# Fitting a minibinder to an RCK N-terminal domain

This site poses a problem of mixed chemistry: a binder must cover greasy side chains on the target's strands and helices while accommodating the charged and polar groups around them. The target is an RCK N-terminal domain-containing protein from Acidithiobacillaceae, and the binder is a helical protein of 71 residues.

Target sequence: MPLKDHYIIVGDTPLARNSYRQLKDRGQVVRVILLRQPDDTYFQAEDVIIGDASDTDVLNQVQANVAAAVLALRADDSENAFIILATRELQGSAKTVAAVNDSKNLKRVQRVQPDMIIAPQVIGGEVLAMALNGEELSSDAILKMFQGNNQR

Starting binder: DSSKSDKKKVDRILDKNKEIFESAGLDKLYEIFKEILFKILEETSDETDILLKVIIVVNTFPTIKEKFANQ

Predicted structure:
């Protein structure tokens, strides 16, 4: 079967590893782009490609233009933004997810317009602030934080 | 019906990630996140978007939990 509607994960962070497991457990085809060979066997060897995902030639090797999604999940927020930009240059239909590891970088990552952002420290801080301000925790309020409506 | 299917999907997500979601003393936060998963399934029809939103929620919950534990 040719690659299509597959998931591309970039990075070897705890977030990337957990995302890989989630997708594989749900029967998805996954490719992982790493800068160097991993030290362990967490990722299945056949799923791993070595390269710089901000390089469109590397993204083309994993057929990112026909992927279901590209998840830029490296520890470096600037690298994640470059990966999103490179993915957009392919002008495919893949959904884009960018990690924001340092809350000060949220607006910079938002500028490259990923379809979704995963920013655990930002959401965690906002939920805690809600509670400290005496606001009741609700699923609606927290869901809006994930959707980015309350992040500027 | 879609309501029973959504509940089954949420139960499966919670079961597959029980080590992340189980925490003594944070049952209210767990119930809130269960509601969030249910709302994602209710509000989102695109299968790719569902998977991505679930990944985002599942991977954010531990950080929220840690913030409250450190309070």
């Amino acid at each position: 079967m040719p690659l299509k509607d597959h998931y591309i994960i970039v990075g070897d962070t705890p977030l990337a590893r957990n995302s890989y497991r989630q997708l594989k457990d749900r029967g998805q085809v996954v490719r992982v782009i790493l800068l160097r060979q991993p030290d362990d066997t967490y990722f299945q060897a056949e799923d791993v490609i070595i390269g710089d995902a901000s390089d469109t030639d590397v993204l083309n090797q994993v057929q990112a233009n026909v992927a279901a999604a590209v998840l830029a999940l490296r520890a470096d927020d600037s690298e994640n933004a470059f990966i999103i930009l490179a993915t957009r240059e392919l002008q495919g239909s893949a959904k884009t997810v960018a990690a924001v590891n340092d809350s000060k970088n949220l607006k910079r990552v938002q500028r490259v317009q990923p379809d979704m952002i995963i920013a655990p420290q930002v959401i965690g801080g906002e939920v805690l602030a809600m509670a400290l301000n005496g606001e009741e925790l609700s699923s609606d309020a927290i869901l809006k934080m994930f959707q980015g409506n309350n992040q500027r | 019906d879609s309501s029973k299917s959504d509940k089954k999907k949420v139960d499966r997500i919670l079961d597959k990630n029980k080590e992340i979601f189980e925490s003594a003393g944070l049952d209210k936060l767990y119930e809130i996140f269960k509601e969030i998963l249910f709302k994602i399934l209710e509000e989102t029809s695109d299968e790719t978007d569902i998977l991505l939103k679930v990944i985002i929620v599942v991977n954010t919950f531990p950080t929220i939990k840690e913030k409250f534990a450190n309070q």

All structures and binding effects here are computed predictions, not measurements. Each variant mutates the current lead, the best binder so far, and is compared with it.

## 1. E19W/T48Y/F68Q

Problem: Does E19W/T48Y/F68Q weaken or strengthen predicted binding?

Solution: It weakens it greatly, leaving no reliable pose. In the lead, Glu19 pairs with target Arg21, Thr48 sits against target Tyr7 and Ala68, and Phe68 covers target Val127, Leu128 and Ala131. Lost charge, crowding or lost hydrophobic cover could each be responsible.

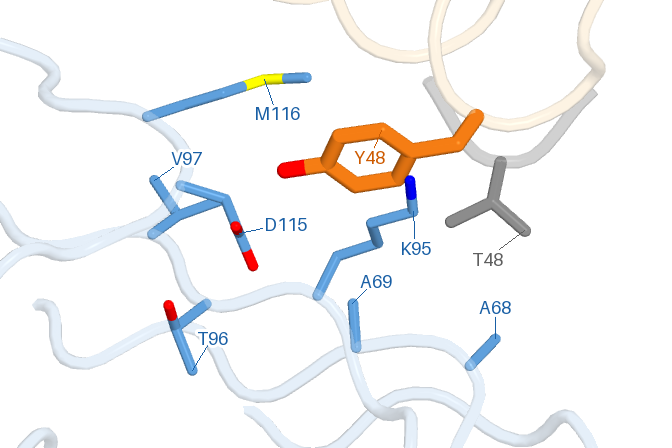
T48Y overlaid on the earlier pose near target Ala68 and Lys95, with the old side chain gray, the new one orange and target residues blue. Each close-up shows one of several predicted models, with close polar atoms joined by dashes; the discussion ignores those that don't recur across predictions.

## 2. E43Y/D49N/V57A

Problem: Should we expect E43Y/D49N/V57A to improve the binder?

Solution: No, expect a steep decline. Neutral Asn49 cannot keep Asp49's salt bridge to target Lys95, and Ala57 no longer reaches target Phe146. Tyr43 finds no lasting partner to compensate.

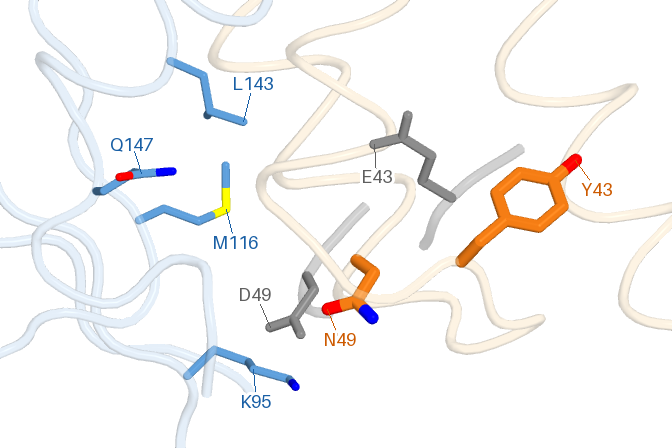
D49N and E43Y with target Lys95, Met116, Leu143 and Gln147.

## 3. F33M/L52K/I64K

Problem: Is F33M/L52K/I64K predicted to bind more tightly or more loosely than the current lead?

Solution: Far more loosely, with no dependable placement. Leu52 normally fills a pocket of target Ala69, Leu71, Lys95, Val97 and Met116, while Ile64 meets target Val127. Lysine probably suits neither greasy spot. Phe33's ring also disappears from target Ile142 and Phe146.

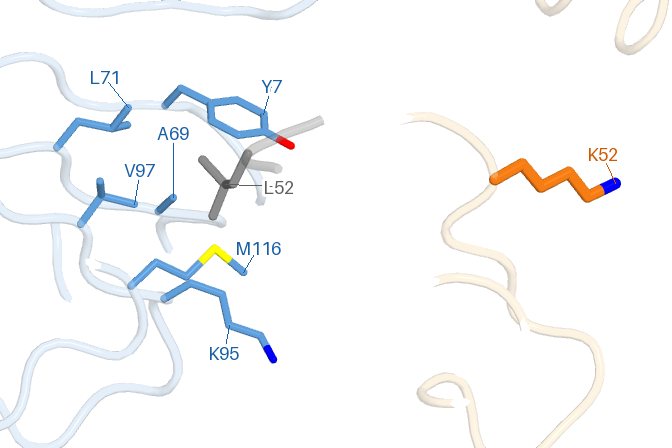
L52K overlaid on the earlier pose among target Ala69, Leu71, Val97 and Met116.

## 4. E35H/K39R/D46W

Problem: What is the predicted impact of E35H/K39R/D46W?

Solution: Binding strength falls sharply, and the pose becomes uncertain. In the lead, Glu35 and Lys39 hydrogen-bond to target Ser139, Lys39 pairs with target Asp140, and loop residue Asp46 grazes target Lys95. Arginine keeps the charge, so shape or the other mutations may be responsible.

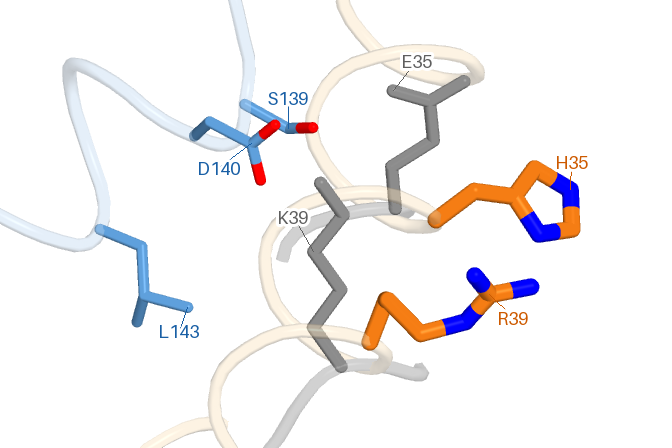
K39R and E35H overlaid on the earlier pose beside target Ser139, Asp140 and Leu143.

## 5. K16E/E35S/T63V

Problem: Does K16E/E35S/T63V cost any predicted binding?

Solution: No, binding holds, and the lead stays. Ser35 preserves the hydrogen bond to target Ser139, and Val63, shaped like threonine, still rests on target Pro120 and Gln121. Glu16 adds a salt bridge to target Arg26 without a net gain.

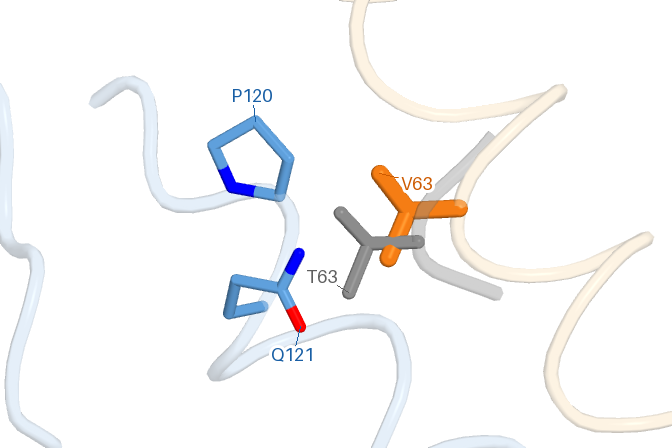
T63V beside target Pro120 and Gln121.

## 6. K39L/L52I/V54F

Problem: Does K39L/L52I/V54F strengthen or weaken the modelled binding?

Solution: It weakens it greatly. Leu39 cannot bond to target Ser139 or Asp140 as lysine does. Ile52 retains target Val97 and Met116 but loses the rest of the pocket, and Phe54, despite its bulk, only brushes target Arg26.

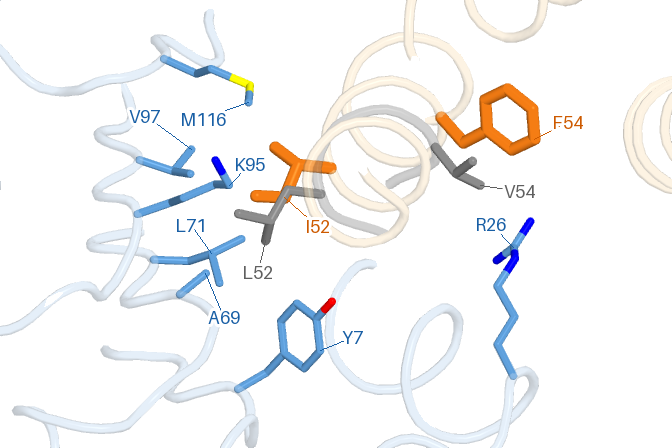
L52I and V54F near target Arg26, Val97 and Met116.

## 7. L51A/L52I/I64F

Problem: If we introduce L51A/L52I/I64F, should we expect improvement?

Solution: No, expect a decline. Small Ala51 gives up target Arg26 and Gln28 for Tyr7, and Ile52 misses target Ala69 and Leu71. Phe64 spreads onto target Ile123 and Gly124, apparently too little to offset those losses.

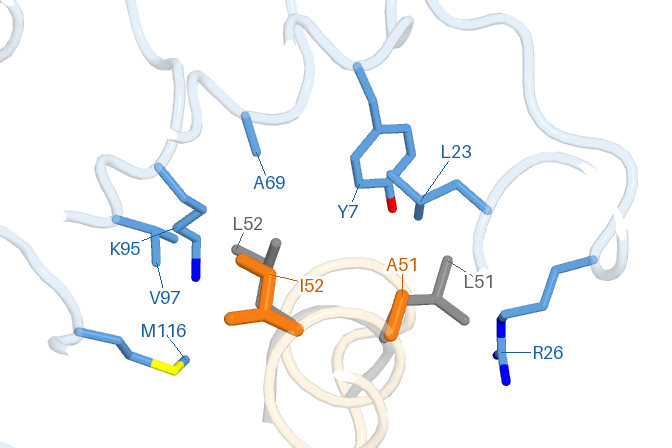
L52I and L51A with target Tyr7, Arg26, Val97 and Met116.

## 8. N17L/L51I/T63V

Problem: Does N17L/L51I/T63V bind more tightly or more loosely in the prediction?

Solution: About equally, so the lead stays. Ile51 lies against target Tyr7 and Arg26, suggesting that another sizeable aliphatic group can replace leucine. Val63 again keeps its contacts, and Asn17's lost hydrogen bond to target Gln22 seems dispensable.

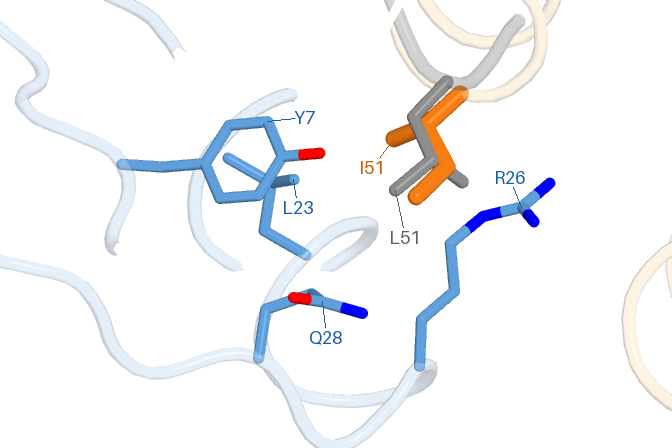
L51I among target Tyr7, Leu23, Arg26 and Gln28.

## 9. K28A/L51G/T60V

Problem: How does K28A/L51G/T60V affect computed binding strength?

Solution: It drops steeply, and no convincing pose emerges. Gly51 removes a contacting side chain and may loosen the third helix. Val60 removes a hydroxyl beside target Pro120, Ile123 and Phe146, which could also matter. Lys28 makes only glancing contact in the lead.

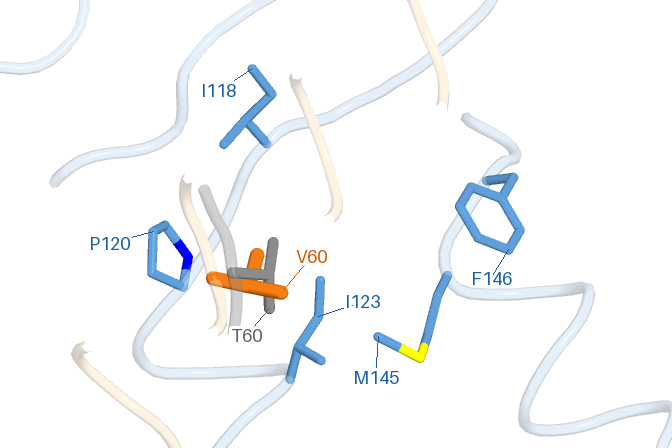
T60V near target Pro120, Ile123 and Phe146.

## 10. D46K/L52R/K53R

Problem: Does D46K/L52R/K53R cost us any predicted binding?

Solution: Yes, a great deal, and the binder has no trustworthy placement. Arg52 would put positive charge into the greasy pocket beside target Lys95, which Lys46 might also repel. Arg53 is a milder change, replacing a lysine against target Met116.

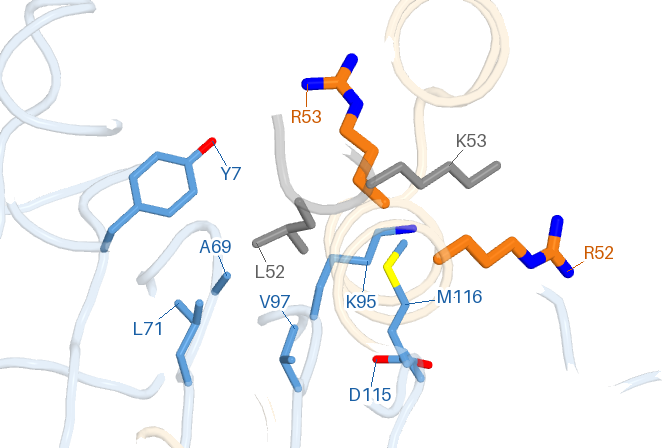
L52R and K53R overlaid on the earlier pose near target Lys95, Val97 and Met116.

## 11. D6L/I32L/P62M

Problem: Does D6L/I32L/P62M weaken or strengthen predicted binding?

Solution: It strengthens it, and this variant becomes the current lead. Leu6 leans on target Arg26, where Asp6 has no steady contact. Leu32 keeps target Leu137, Ser138 and Ser139 and adds Ile142. Met62 stays off the target, though replacing proline may steady the third helix. The credit cannot be divided.

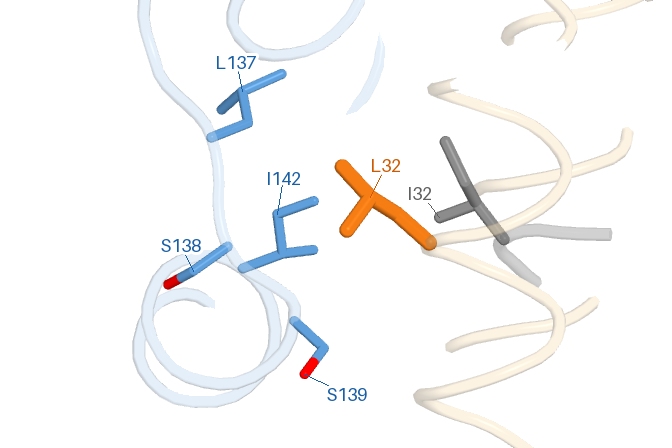
I32L against target Leu137, Ser138, Ser139 and Ile142.

## 12. K9W/F33L/K53L

Problem: Should we expect K9W/F33L/K53L to improve the binder?

Solution: Yes, improvement is expected, and all three mutations carry forward. Lys9 puts positive charge near target Arg26; Trp9 instead lies across target Gln22, Asp25 and Arg26 and hydrogen-bonds to Gln22's backbone. Binder Ser5 and Arg12 gain hydrogen bonds nearby, suggesting a better-seated first helix. Leu33 makes no steady contact, and Leu53 still meets target Met116.

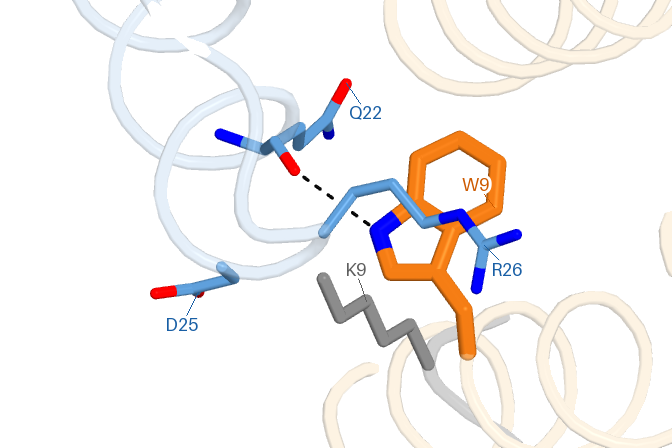
K9W beside target Gln22, Asp25 and Arg26, with the old binder overlaid on the new pose.

## 13. S5T/R12F/F61M

Problem: Is S5T/R12F/F61M predicted to bind more tightly or more loosely than the current lead?

Solution: More loosely. Thr5 loses the hydrogen bonds to target Arg26, and Phe12 loses the one to target Asp25's backbone. Trp9's hydrogen bond and binder Glu47's salt bridge to Arg26 also vanish, suggesting an interdependent network. Neither residue at position 61 steadily touches the target here.

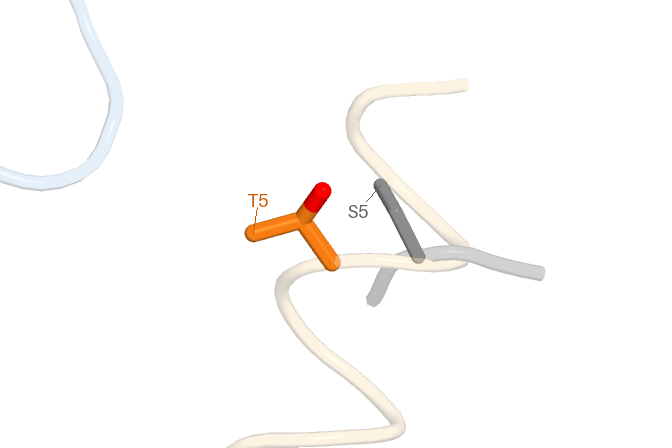
S5T with the old binder overlaid on the new pose and no target residue close enough to draw.

## 14. T48M/L52F/I64V

Problem: What is the predicted impact of T48M/L52F/I64V?

Solution: Binding strength decreases sharply, with no settled pose. Met48 cannot reproduce Thr48's hydroxyl bond to target Tyr7, and Phe52 may overfill the pocket. Val64 trims the side chain facing target Gly124 and Val127.

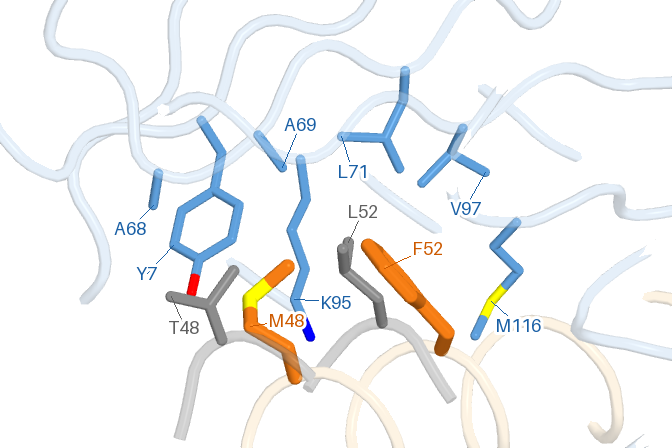
L52F and T48M among target Tyr7, Ala68, Leu71 and Val97.

## 15. E43L/E47P/D49H

Problem: Does E43L/E47P/D49H cost anything in modelled binding?

Solution: Yes, heavily, and no credible pose remains. Leu43 removes a charge clash with target Asp140, but Pro47 and His49 remove the acids paired with target Arg26 and Lys95. Proline may also disturb the start of the third helix.

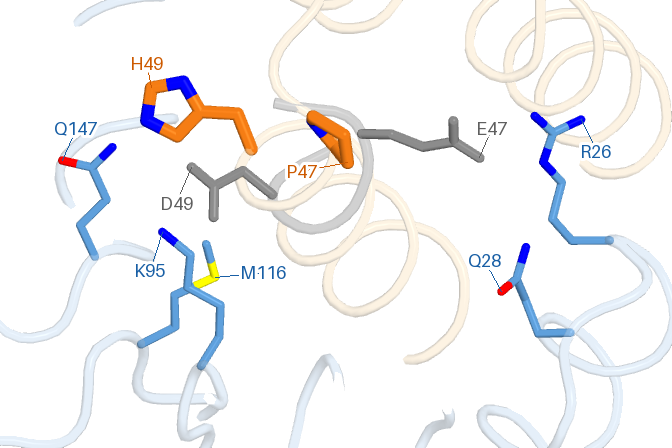
D49H and E47P overlaid on the earlier pose near target Arg26 and Lys95.

## 16. E47V/L52I/L53K

Problem: Does E47V/L52I/L53K weaken or strengthen predicted binding?

Solution: Neither; it is steady, and the lead stays. Val47 and Ser5 lose their polar links to target Arg26, so these appear expendable here. Lys53 meets target Met116 as leucine does. Ile52 again misses target Ala69 and Leu71, yet is tolerated, so it may not explain the declines in variants 6 and 7.

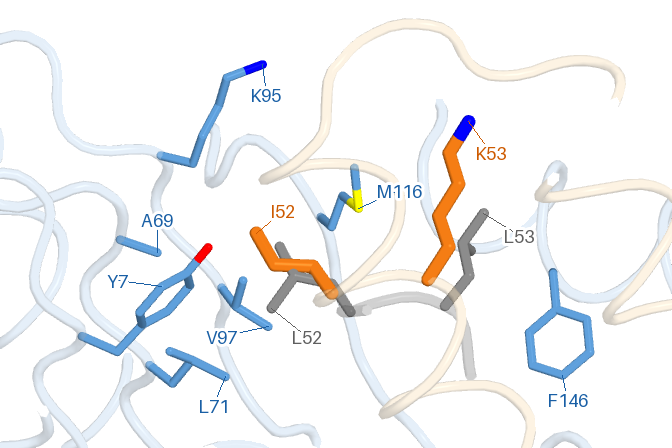
L52I and L53K near target Leu71, Val97 and Met116.

## 17. I20P/I56N/I64V

Problem: If we introduce I20P/I56N/I64V, should we expect improvement?

Solution: Yes, improvement is expected, making this the new lead. Asn56 keeps isoleucine's contacts with target Met116, Ile118 and Phe146 and adds a hydrogen bond to target Ile117's backbone, plausibly satisfying a strand edge. Val64 adds target Leu128, which suggests that variant 14 suffers from its other mutations. Position 20 stays off the target. No mutation is tested alone.

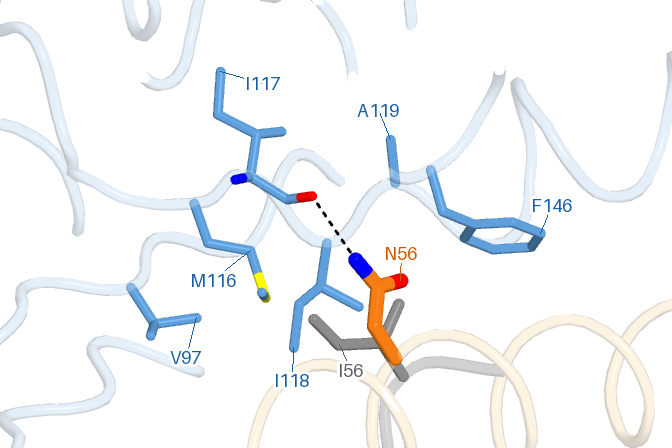
I56N beside target Met116, Ile117, Ile118 and Phe146.

## What the predictions favor

Variant 17 is the best overall, predicted to bind far better than the start, with a confidently modelled interface. It carries D6L/K9W/I20P/I32L/F33L/K53L/I56N/P62M/I64V.

Final binder: DSSKSLKKWVDRILDKNKEPFESAGLDKLYELLKEILFKILEETSDETDILLLVINVVNTFMTVKEKFANQ

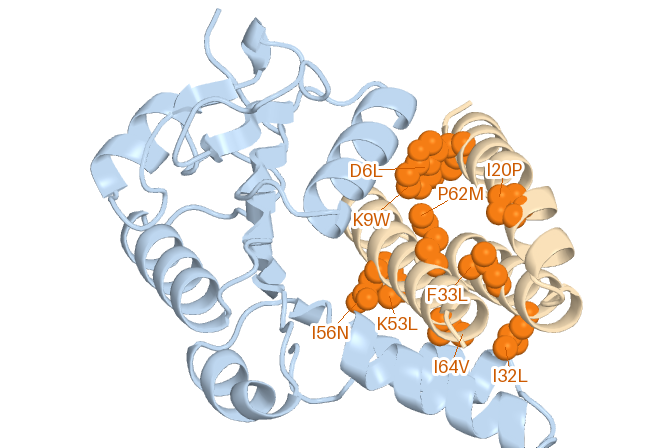
The final complex, with the target pale blue, the binder pale orange and side chains that differ from the start as orange spheres.

Because mutations come in groups, these preferences are inferences. On the binder's third helix, the predictions favor leucine at 52 in the target's Leu71/Val97/Met116 pocket, with isoleucine sometimes tolerated. They favor leucine or isoleucine at 51, small Thr48 against target Tyr7, and Asp49 opposite target Lys95. Further along, they favor Asn56 bonding to the target backbone, Val57 and Thr60 against target Phe146, and an aliphatic residue at 64.

On the first helix, they favor Leu6, Trp9 and Arg12 around target Gln22, Asp25 and Arg26. On the second, they favor Leu32 against target Leu137 and Lys39 paired with target Asp140.

The changes to avoid are those that accompany predicted losses: positive charge or an aromatic ring at 52, extra bulk at 48, a tiny residue at 51, lysine at 64, and replacement of Lys39 or Asp49.